Interviewer: We start with a nanobody against an HPt domain-containing protein from Saccharobesus litoralis.

The target sequence, possibly one domain of the protein, is: MAGDDLFYVKLRALQDSEKHATVNIDAISEFTGNLSKNELNDLLDQYLQSWRAKHQDMQAAVSNEDFKLLKRLSHSLKSSAVCLGAKKVELLALLLERLCDKKNIPVKKVNVATLALLEQLAMVTQKIQQAIQNEH

The starting nanobody is: QVQLQESGGGLVQPGGSLRLSCIASGRTFSIVASGWFRQVPGKERTFVSGIEADGVFTYYVNSVKGRFTISRDRAKNTVYLQMNSLKPEDTAVYYCAAKSYDTSEGYWGQGTQVTVSS

Here is the predicted structure of the unmutated complex.
């Protein structure tokens, strides 16, 4: 009981934290180097498409209680989040990956962590779309 | 730490093909993305193509789209760049790079020369 309460408190704190960036598009440039504005927007658009697909797949995976797939999707999303500087997505994906790796899967915690992650994906997707439209 | 080793470079005629390989060793589970860069003497190294660790997300700069394909073999910790329809403009030293979540700096191989000439 006390351990479960601590889990939900920490999850809420992570969701509400202003300490962790929603997204940092400059992080892409640290790896790719200098891309033209058109190349960067094309890359960002491809990330949007990839993350929308992962969002749909995660919704299906949690609904089907496919925790092996959910673990694989969480692992993939964690890696993608590092590339975009999406620290909240990275931390939520890591948490979900760990929950899905347990011998006895805590389904209630998985459901709550998945919803938090999906909510954060929507926020990141919106910010990426705004960055493309603004064309610095 | 991660170590990267490229291979597969060489001399080829225009229109020819080469396949580059990049073998990773060390803490390979920490790799979040891998990529290929190329450098012509006297110019800055430029990005060519990238692949995320899950092998699904790939990206290509416009000058190589349709001609180059990046892929990976997870079991061998190897990333490939299949280069078809090569042009003299593709002549460069090709470097493999990897980004890891345990460091802000990327890892780089030593490079492999690709020369496209008649």
């Amino acid at each position: 009981m006390a351990g479960d309460d601590l889990f939900y408190v920490k999850l809420r704190a992570l969701q509400d934290s202003e300490k962790h960036a929603t997204v940092n598009i400059d992080a892409i440039s640290e790896f790719t180097g200098n891309l033209s504005k058109n190349e960067l927007n094309d890359l960002l658009d491809q990330y949007l498409q990839s993350w929308r697909a992962k969002h749909q797949d995660m919704q299906a995976a949690v609904s089907n209680e496919d925790f092996k797939l959910l673990k694989r999707l969480s692992h993939s999303l964690k890696s993608s989040a590092v590339c975009l500087g999406a620290k909240k997505v990275e931390l939520l994906a890591l948490l979900l990956e760990r929950l899905c790796d347990k011998k006895n899967i805590p389904v209630k915690k998985v459901n709550v962590a998945t919803l938090a992650l999906l909510e954060q994906l929507a926020m990141v997707t919106q910010k990426i779309q705004q960055a493309i439209q603004n064309e610095h | 730490q991660v170590q990267l080793q490229e291979s597969g470079g060489g001399l080829v005629q225009p229109g020819g093909s080469l396949r580059l390989s990049c073998i990773a060793s060390g803490r390979t589970f920490s790799i979040v993305a891998s990529g290929w860069f190329r450098q012509v003497p006297g110019k800055e190294r430029t990005f060519v193509s990238g692949i995320e660790a899950d092998g699904v997300f790939t990206y290509y700069v416009n000058s190589v789209k349709g001609r180059f394909t990046i892929s990976r073999d997870r079991a061998k910790n190897t990333v490939y760049l299949q280069m078809n329809s090569l042009k003299p403009e593709d002549t460069a030293v090709y470097y493999c790079a990897a980004k890891s979540y345990d460091t802000s700096e990327g890892y780089w191989g030593q490079g492999t020369q690709v020369t496209v000439s008649s």

How does it sit?

Designer: It lies against a mostly helical surface. Numbering each chain sequentially, without an antibody scheme, CDR2 residues E52, D54, F57 and Y59 cover the area around target Y47. Binder V32 and Y101 meet target V82, while framework F37 and F47 rest against target T32. All structures and binding changes here are computed, and none is confirmed by measurement.

Interviewer: What happens with Y to W at position 59?

Designer: Binder Y59 hydrogen-bonds to the backbone of target E39 and lies against D42, L43 and Q46. The mutant comes out behind in the prediction. It has no reliable placement, so I can only infer that the larger ring fits poorly.

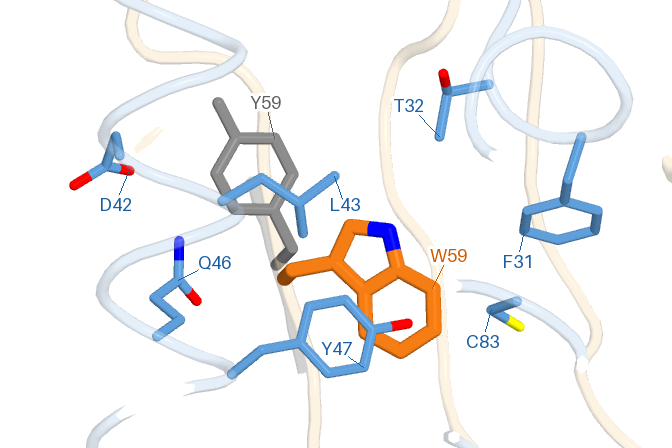
Y to W at position 59 near target D42, L43 and Q46, with the old side chain gray, the new one orange and target residues blue. Here and below, any dashes link polar atoms that lie close in one sampled model; the text goes by what most predictions agree on, which may be fewer bonds.

Interviewer: And K to M at position 99?

Designer: K99, in CDR3, rests against target F31. Computed binding goes down sharply, and the resulting geometry is uncertain. Methionine keeps a long, flexible chain, which suggests that lysine's positive charge matters, perhaps because target E30 is nearby.

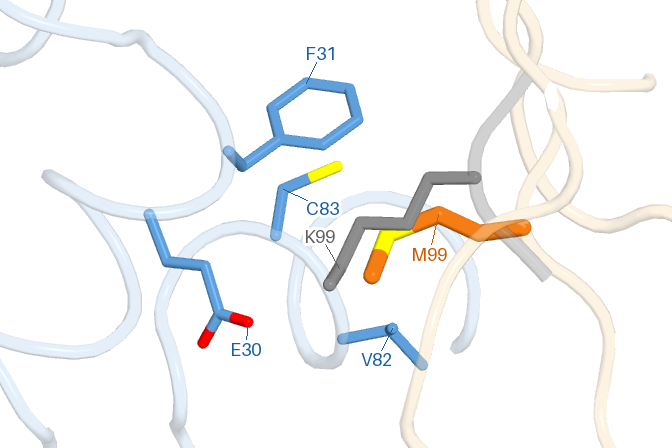
K to M at position 99, with target E30, F31, V82 and C83.

Interviewer: What about G to S at position 35 with A to P at position 53?

Designer: Binder G35 only grazes target F31, and binder A53 only grazes target S79. The pair is predicted to destabilize the complex. There is no dependable structure to explain it: serine might crowd F31, or proline might distort CDR2.

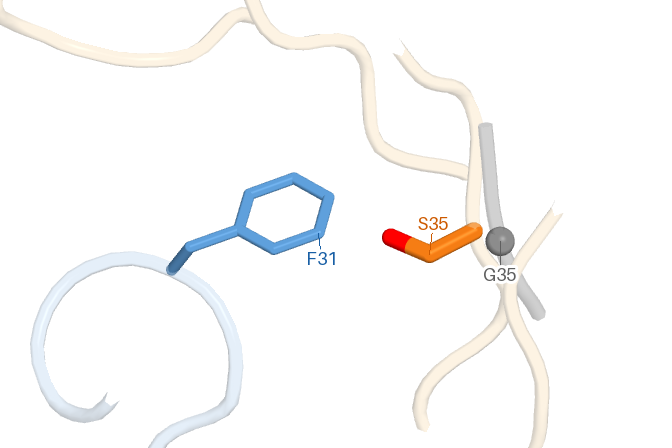
G to S at position 35, beside target F31.

Interviewer: How does V to T at position 32 fare?

Designer: V32, in CDR1, sits against target S79 and V82. This mutation is expected to reduce affinity greatly, and it leaves the binding mode unresolved. Threonine has nearly valine's shape but swaps a methyl for a hydroxyl, so the likely cost is putting a polar group into a nonpolar contact.

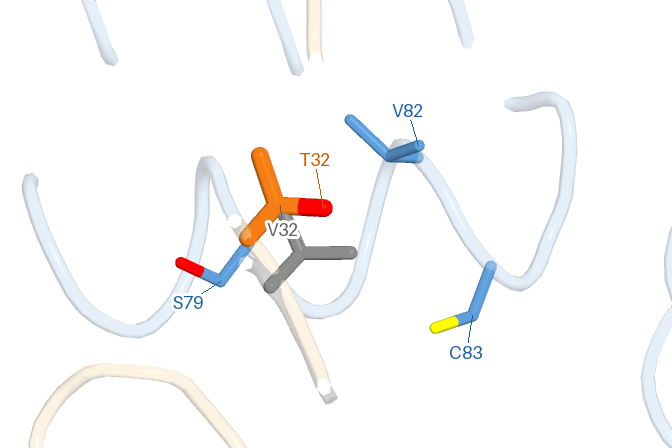
V to T at position 32, with target S79, V82 and C83.

Interviewer: Take A to L at position 33 with Y to S at position 59.

Designer: Binder A33 just brushes target F31 and C83, while Y59 lies along the target helix from E39 to Q46. The combination is computed to be unfavorable, so the starting design remains the current lead. Leucine may be too large, but with two mutations and no trustworthy pose I cannot assign the blame.

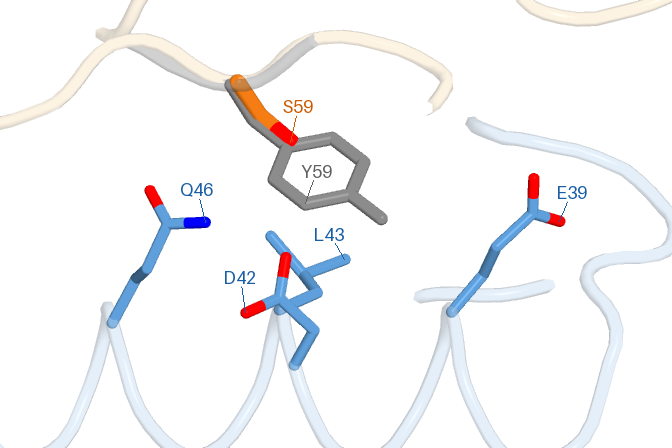
Y to S at position 59, with the mutant laid onto the earlier design's pose beside target E39, D42, L43 and Q46.

Interviewer: What of G to D at position 55 with F to I at position 57?

Designer: Binder G55 has no steady partner, and F57 touches target L43, Q46, Y47 and S50. This mutant comes out ahead in the prediction and becomes the current lead. D55 hydrogen-bonds to target S50 and forms a salt bridge with K54, while the smaller I57 keeps target Y47 and S50. Binder V32 and E52 also reach target C83, and the bond from binder D54 to target S76 becomes a backbone one. The new charge pair plausibly helps, though neither mutation is tested alone.

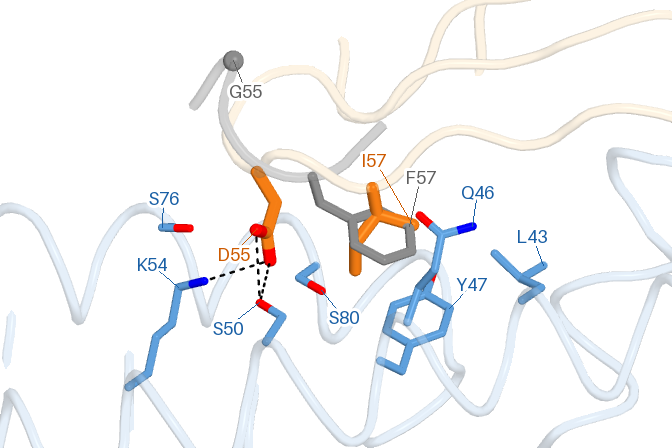
G to D at position 55 and F to I at position 57, with target Y47, S50 and K54.

Interviewer: From there, what about V to N at position 32 with D to H at position 55?

Designer: V32 now touches target S79, V82 and C83, and D55 holds target S50 and K54. Computed binding drops steeply, with no convincing arrangement of the complex. Asparagine makes a nonpolar contact polar, and histidine removes the negative charge facing K54, so either could be responsible.

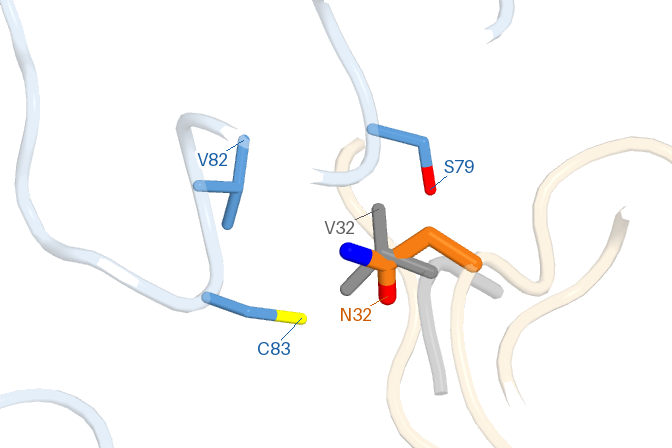
V to N at position 32, with target S79, V82 and C83.

Interviewer: And A to V at position 33?

Designer: A33 scarcely reaches target F31 and C83. Valine is predicted to stabilize the complex and is carried forward. It settles against both residues, and binder F47 gains contact with F31 too. Two extra methyl groups probably fill a small hydrophobic gap, one that leucine may have overfilled.

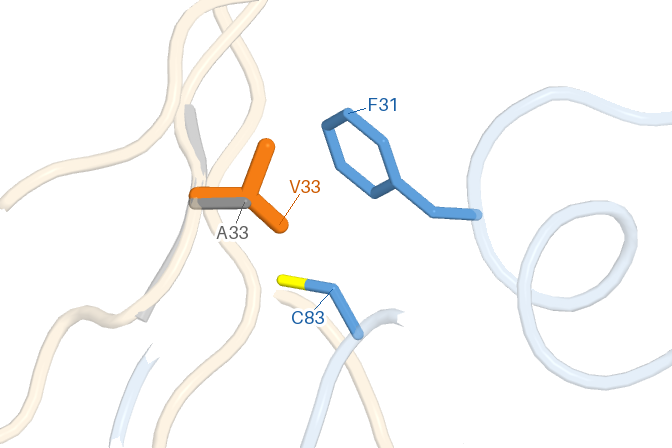
A to V at position 33, with target F31 and C83.

Interviewer: What does G to Y at position 35 do alongside I to S at position 57?

Designer: In the current lead, G35 skims target F31, and I57 lies against target Q46 and Y47. The mutant comes out far behind in the prediction. Y35 meets F31 and S57 hydrogen-bonds to target K54, but the nanobody shifts. Despite new contacts elsewhere, binder V33 and F37 lose target F31, and V32 loses target C83. My reading is that the bulky tyrosine may displace good packing, while serine gives up a nonpolar contact.

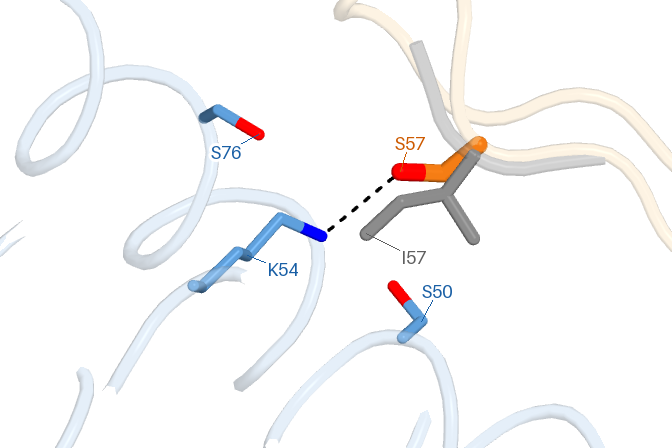
I to S at position 57, with the old binder laid onto the new pose near target S50, K54 and S76.

Interviewer: How about D to S at position 55 with Y to D at position 59?

Designer: D55 pairs with target S50 and K54. Y59, as now modelled, touches target T32 and L43 and hydrogen-bonds to Y47. Together the mutations are computed to be strongly unfavorable, and no clear pose emerges. Losing the salt bridge could hurt, as could placing a charge beside the nonpolar L43.

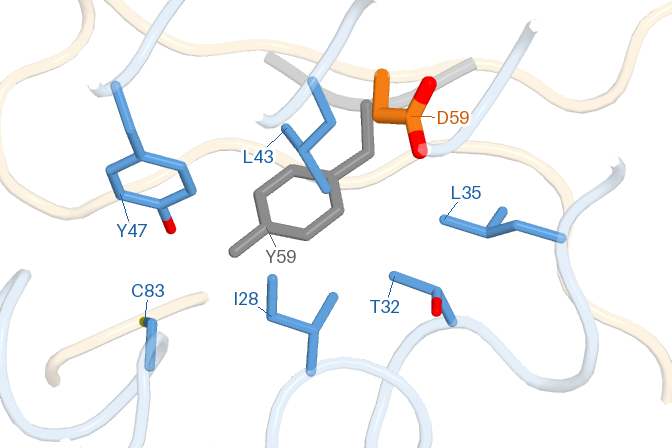
Y to D at position 59, with target T32, L35, L43 and Y47.

Interviewer: Consider V to A at position 32 with G to A at position 35.

Designer: V32 covers target S79, V82 and C83, while G35 hardly meets target F31. The pair is expected to reduce affinity substantially. A35 does contact F31, and A32 keeps V82 and makes a backbone hydrogen bond to S79. However, binder positions 32 and 52 both lose C83, and Y59 loses its bond to target Y47. Added CDR3 contacts apparently do not compensate. Alanine may be too small at 32, though position 35 could contribute.

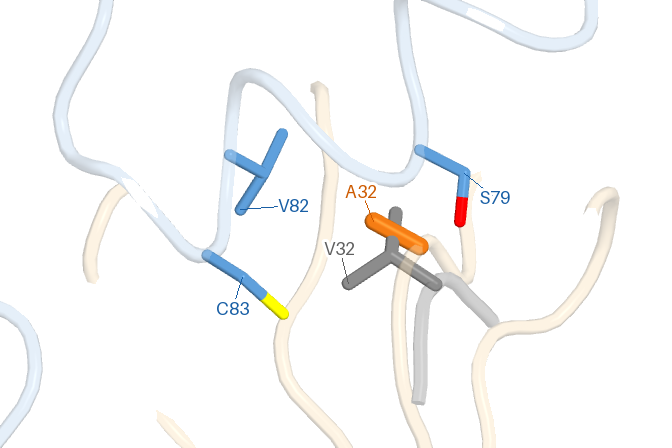
V to A at position 32, with target S79, V82 and C83.

Interviewer: What about D to E at position 54 with Y to S at position 59?

Designer: D54 touches target H75 and S79, with a hydrogen bond to H75 and a backbone one to S76. Y59 engages target T32, L43 and Y47. Computed binding goes up, making this the current lead. E54 loses the hydrogen bond to H75 but lies along H75, S76 and S79, keeping the backbone bond. S59 retains only L43. The longer glutamate may fit this helix better, but the contacts do not clearly explain the gain. Serine at 59 also appeared in a losing pair, so its own effect is unknown.

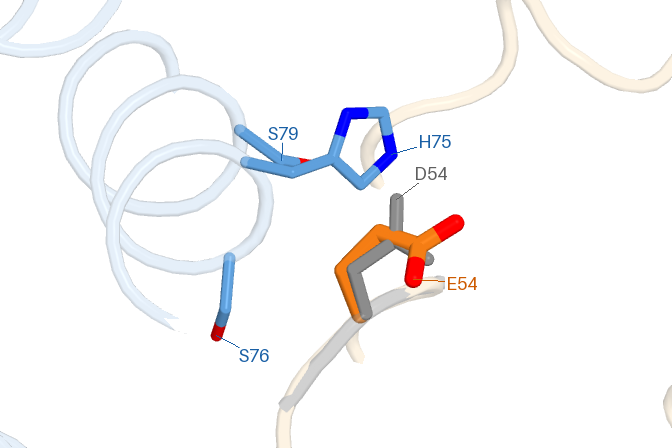
D to E at position 54, with target H75, S76 and S79.

Interviewer: And E to Y at position 52 with D to Y at position 55?

Designer: E52 hydrogen-bonds to target Y47 and S80 and touches C83, while D55 holds target S50 and K54. The mutant is predicted to destabilize the complex. Y52 leans on target L43 and Y47 without those hydrogen bonds, Y55 finds no lasting partner, and binder E54 loses much of its hold. The rings seem to be poor substitutes for well-placed carboxylates.

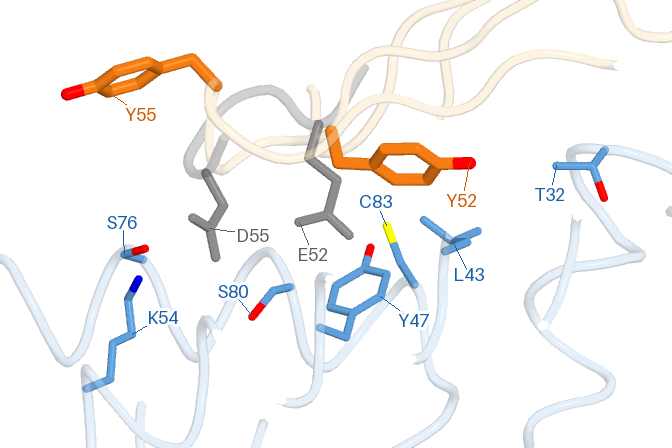
E to Y at position 52 and D to Y at position 55, with target L43, Y47, K54 and S80.

Interviewer: What does E to D at position 52 do?

Designer: E52 links target Y47 and S80 and reaches C83. Aspartate comes out behind in the prediction. It makes only glancing contact with those residues and target S79, and binder E54 loses its backbone bond to target S76. The charge is unchanged and the chain is one methylene shorter, so reach is probably what matters.

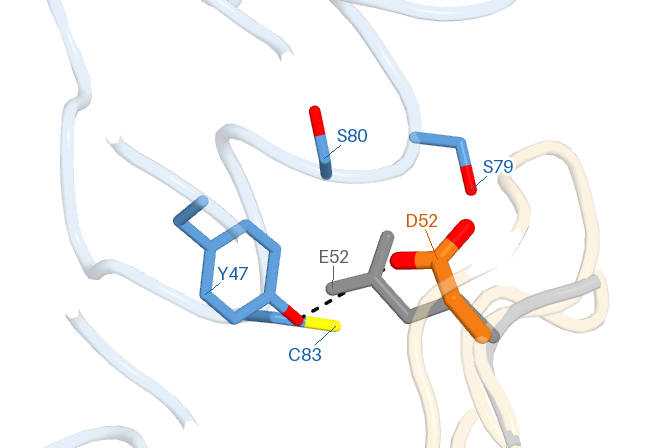
E to D at position 52, with target Y47, S79, S80 and C83.

Interviewer: And E to D at position 52 with Y to F at position 101?

Designer: E52 has those same partners, and Y101, in CDR3, lies across target K78, S79 and V82. Computed binding goes down a long way. D52 only brushes target Y47, F101 keeps just V82, and binder E54 loses target S79 and its backbone bond to S76. The drop exceeds that for aspartate alone, suggesting that the tyrosine hydroxyl helps, at least in this background.

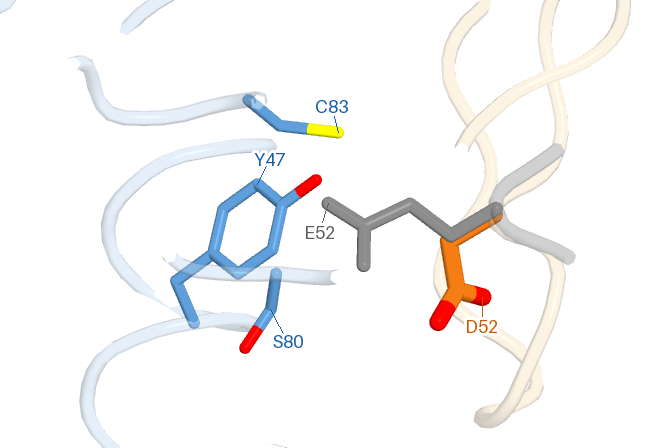
E to D at position 52, with target Y47, S80 and C83.

Interviewer: Which design is best overall?

Designer: The one combining A to V at position 33, D to E at position 54, G to D at position 55, F to I at position 57 and Y to S at position 59. It comes out far ahead of the start in the prediction, with a confidently modelled interface.

Its sequence is: QVQLQESGGGLVQPGGSLRLSCIASGRTFSIVVSGWFRQVPGKERTFVSGIEAEDVITSYVNSVKGRFTISRDRAKNTVYLQMNSLKPEDTAVYYCAAKSYDTSEGYWGQGTQVTVSS

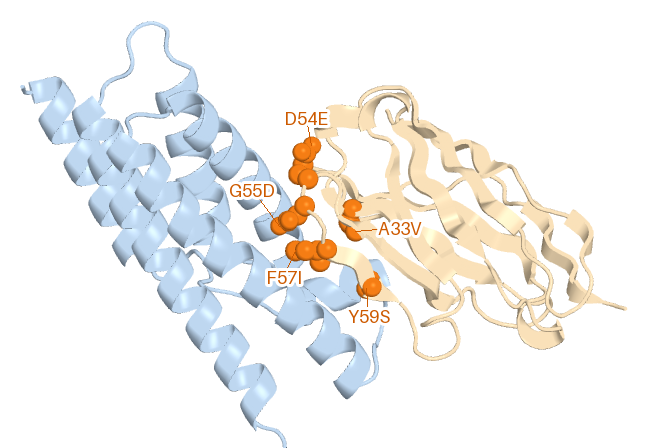
The final complex, with the target pale blue, the binder pale orange and side chains that differ from the start as orange spheres.

Interviewer: So what does this target want from a binder?

Designer: The predictions favor snug nonpolar packing around target F31, V82 and C83, supplied by valines at binder positions 32 and 33 and supported by framework F37 and F47. In CDR3, they favor tyrosine at 101 and lysine at 99, which forms a salt bridge with target E30 in the final model.

In CDR2, they favor acids with the reach to meet their partners: glutamate at 52 for target Y47 and S80, and aspartate at 55 for target S50 and K54. Binder E54, I57 and S59 complete that surface, though they, like D55, are supported only by paired mutations.

They disfavor a polar residue at 32, losing the charge at 99 and shortening the side chain at 52. On the weaker evidence of pairs, they also disfavor shrinking 32, removing the acid at 55 and replacing glycine at 35. Position 59 can accept a small neutral residue, while mutants carrying tryptophan or aspartate there fall behind in the prediction.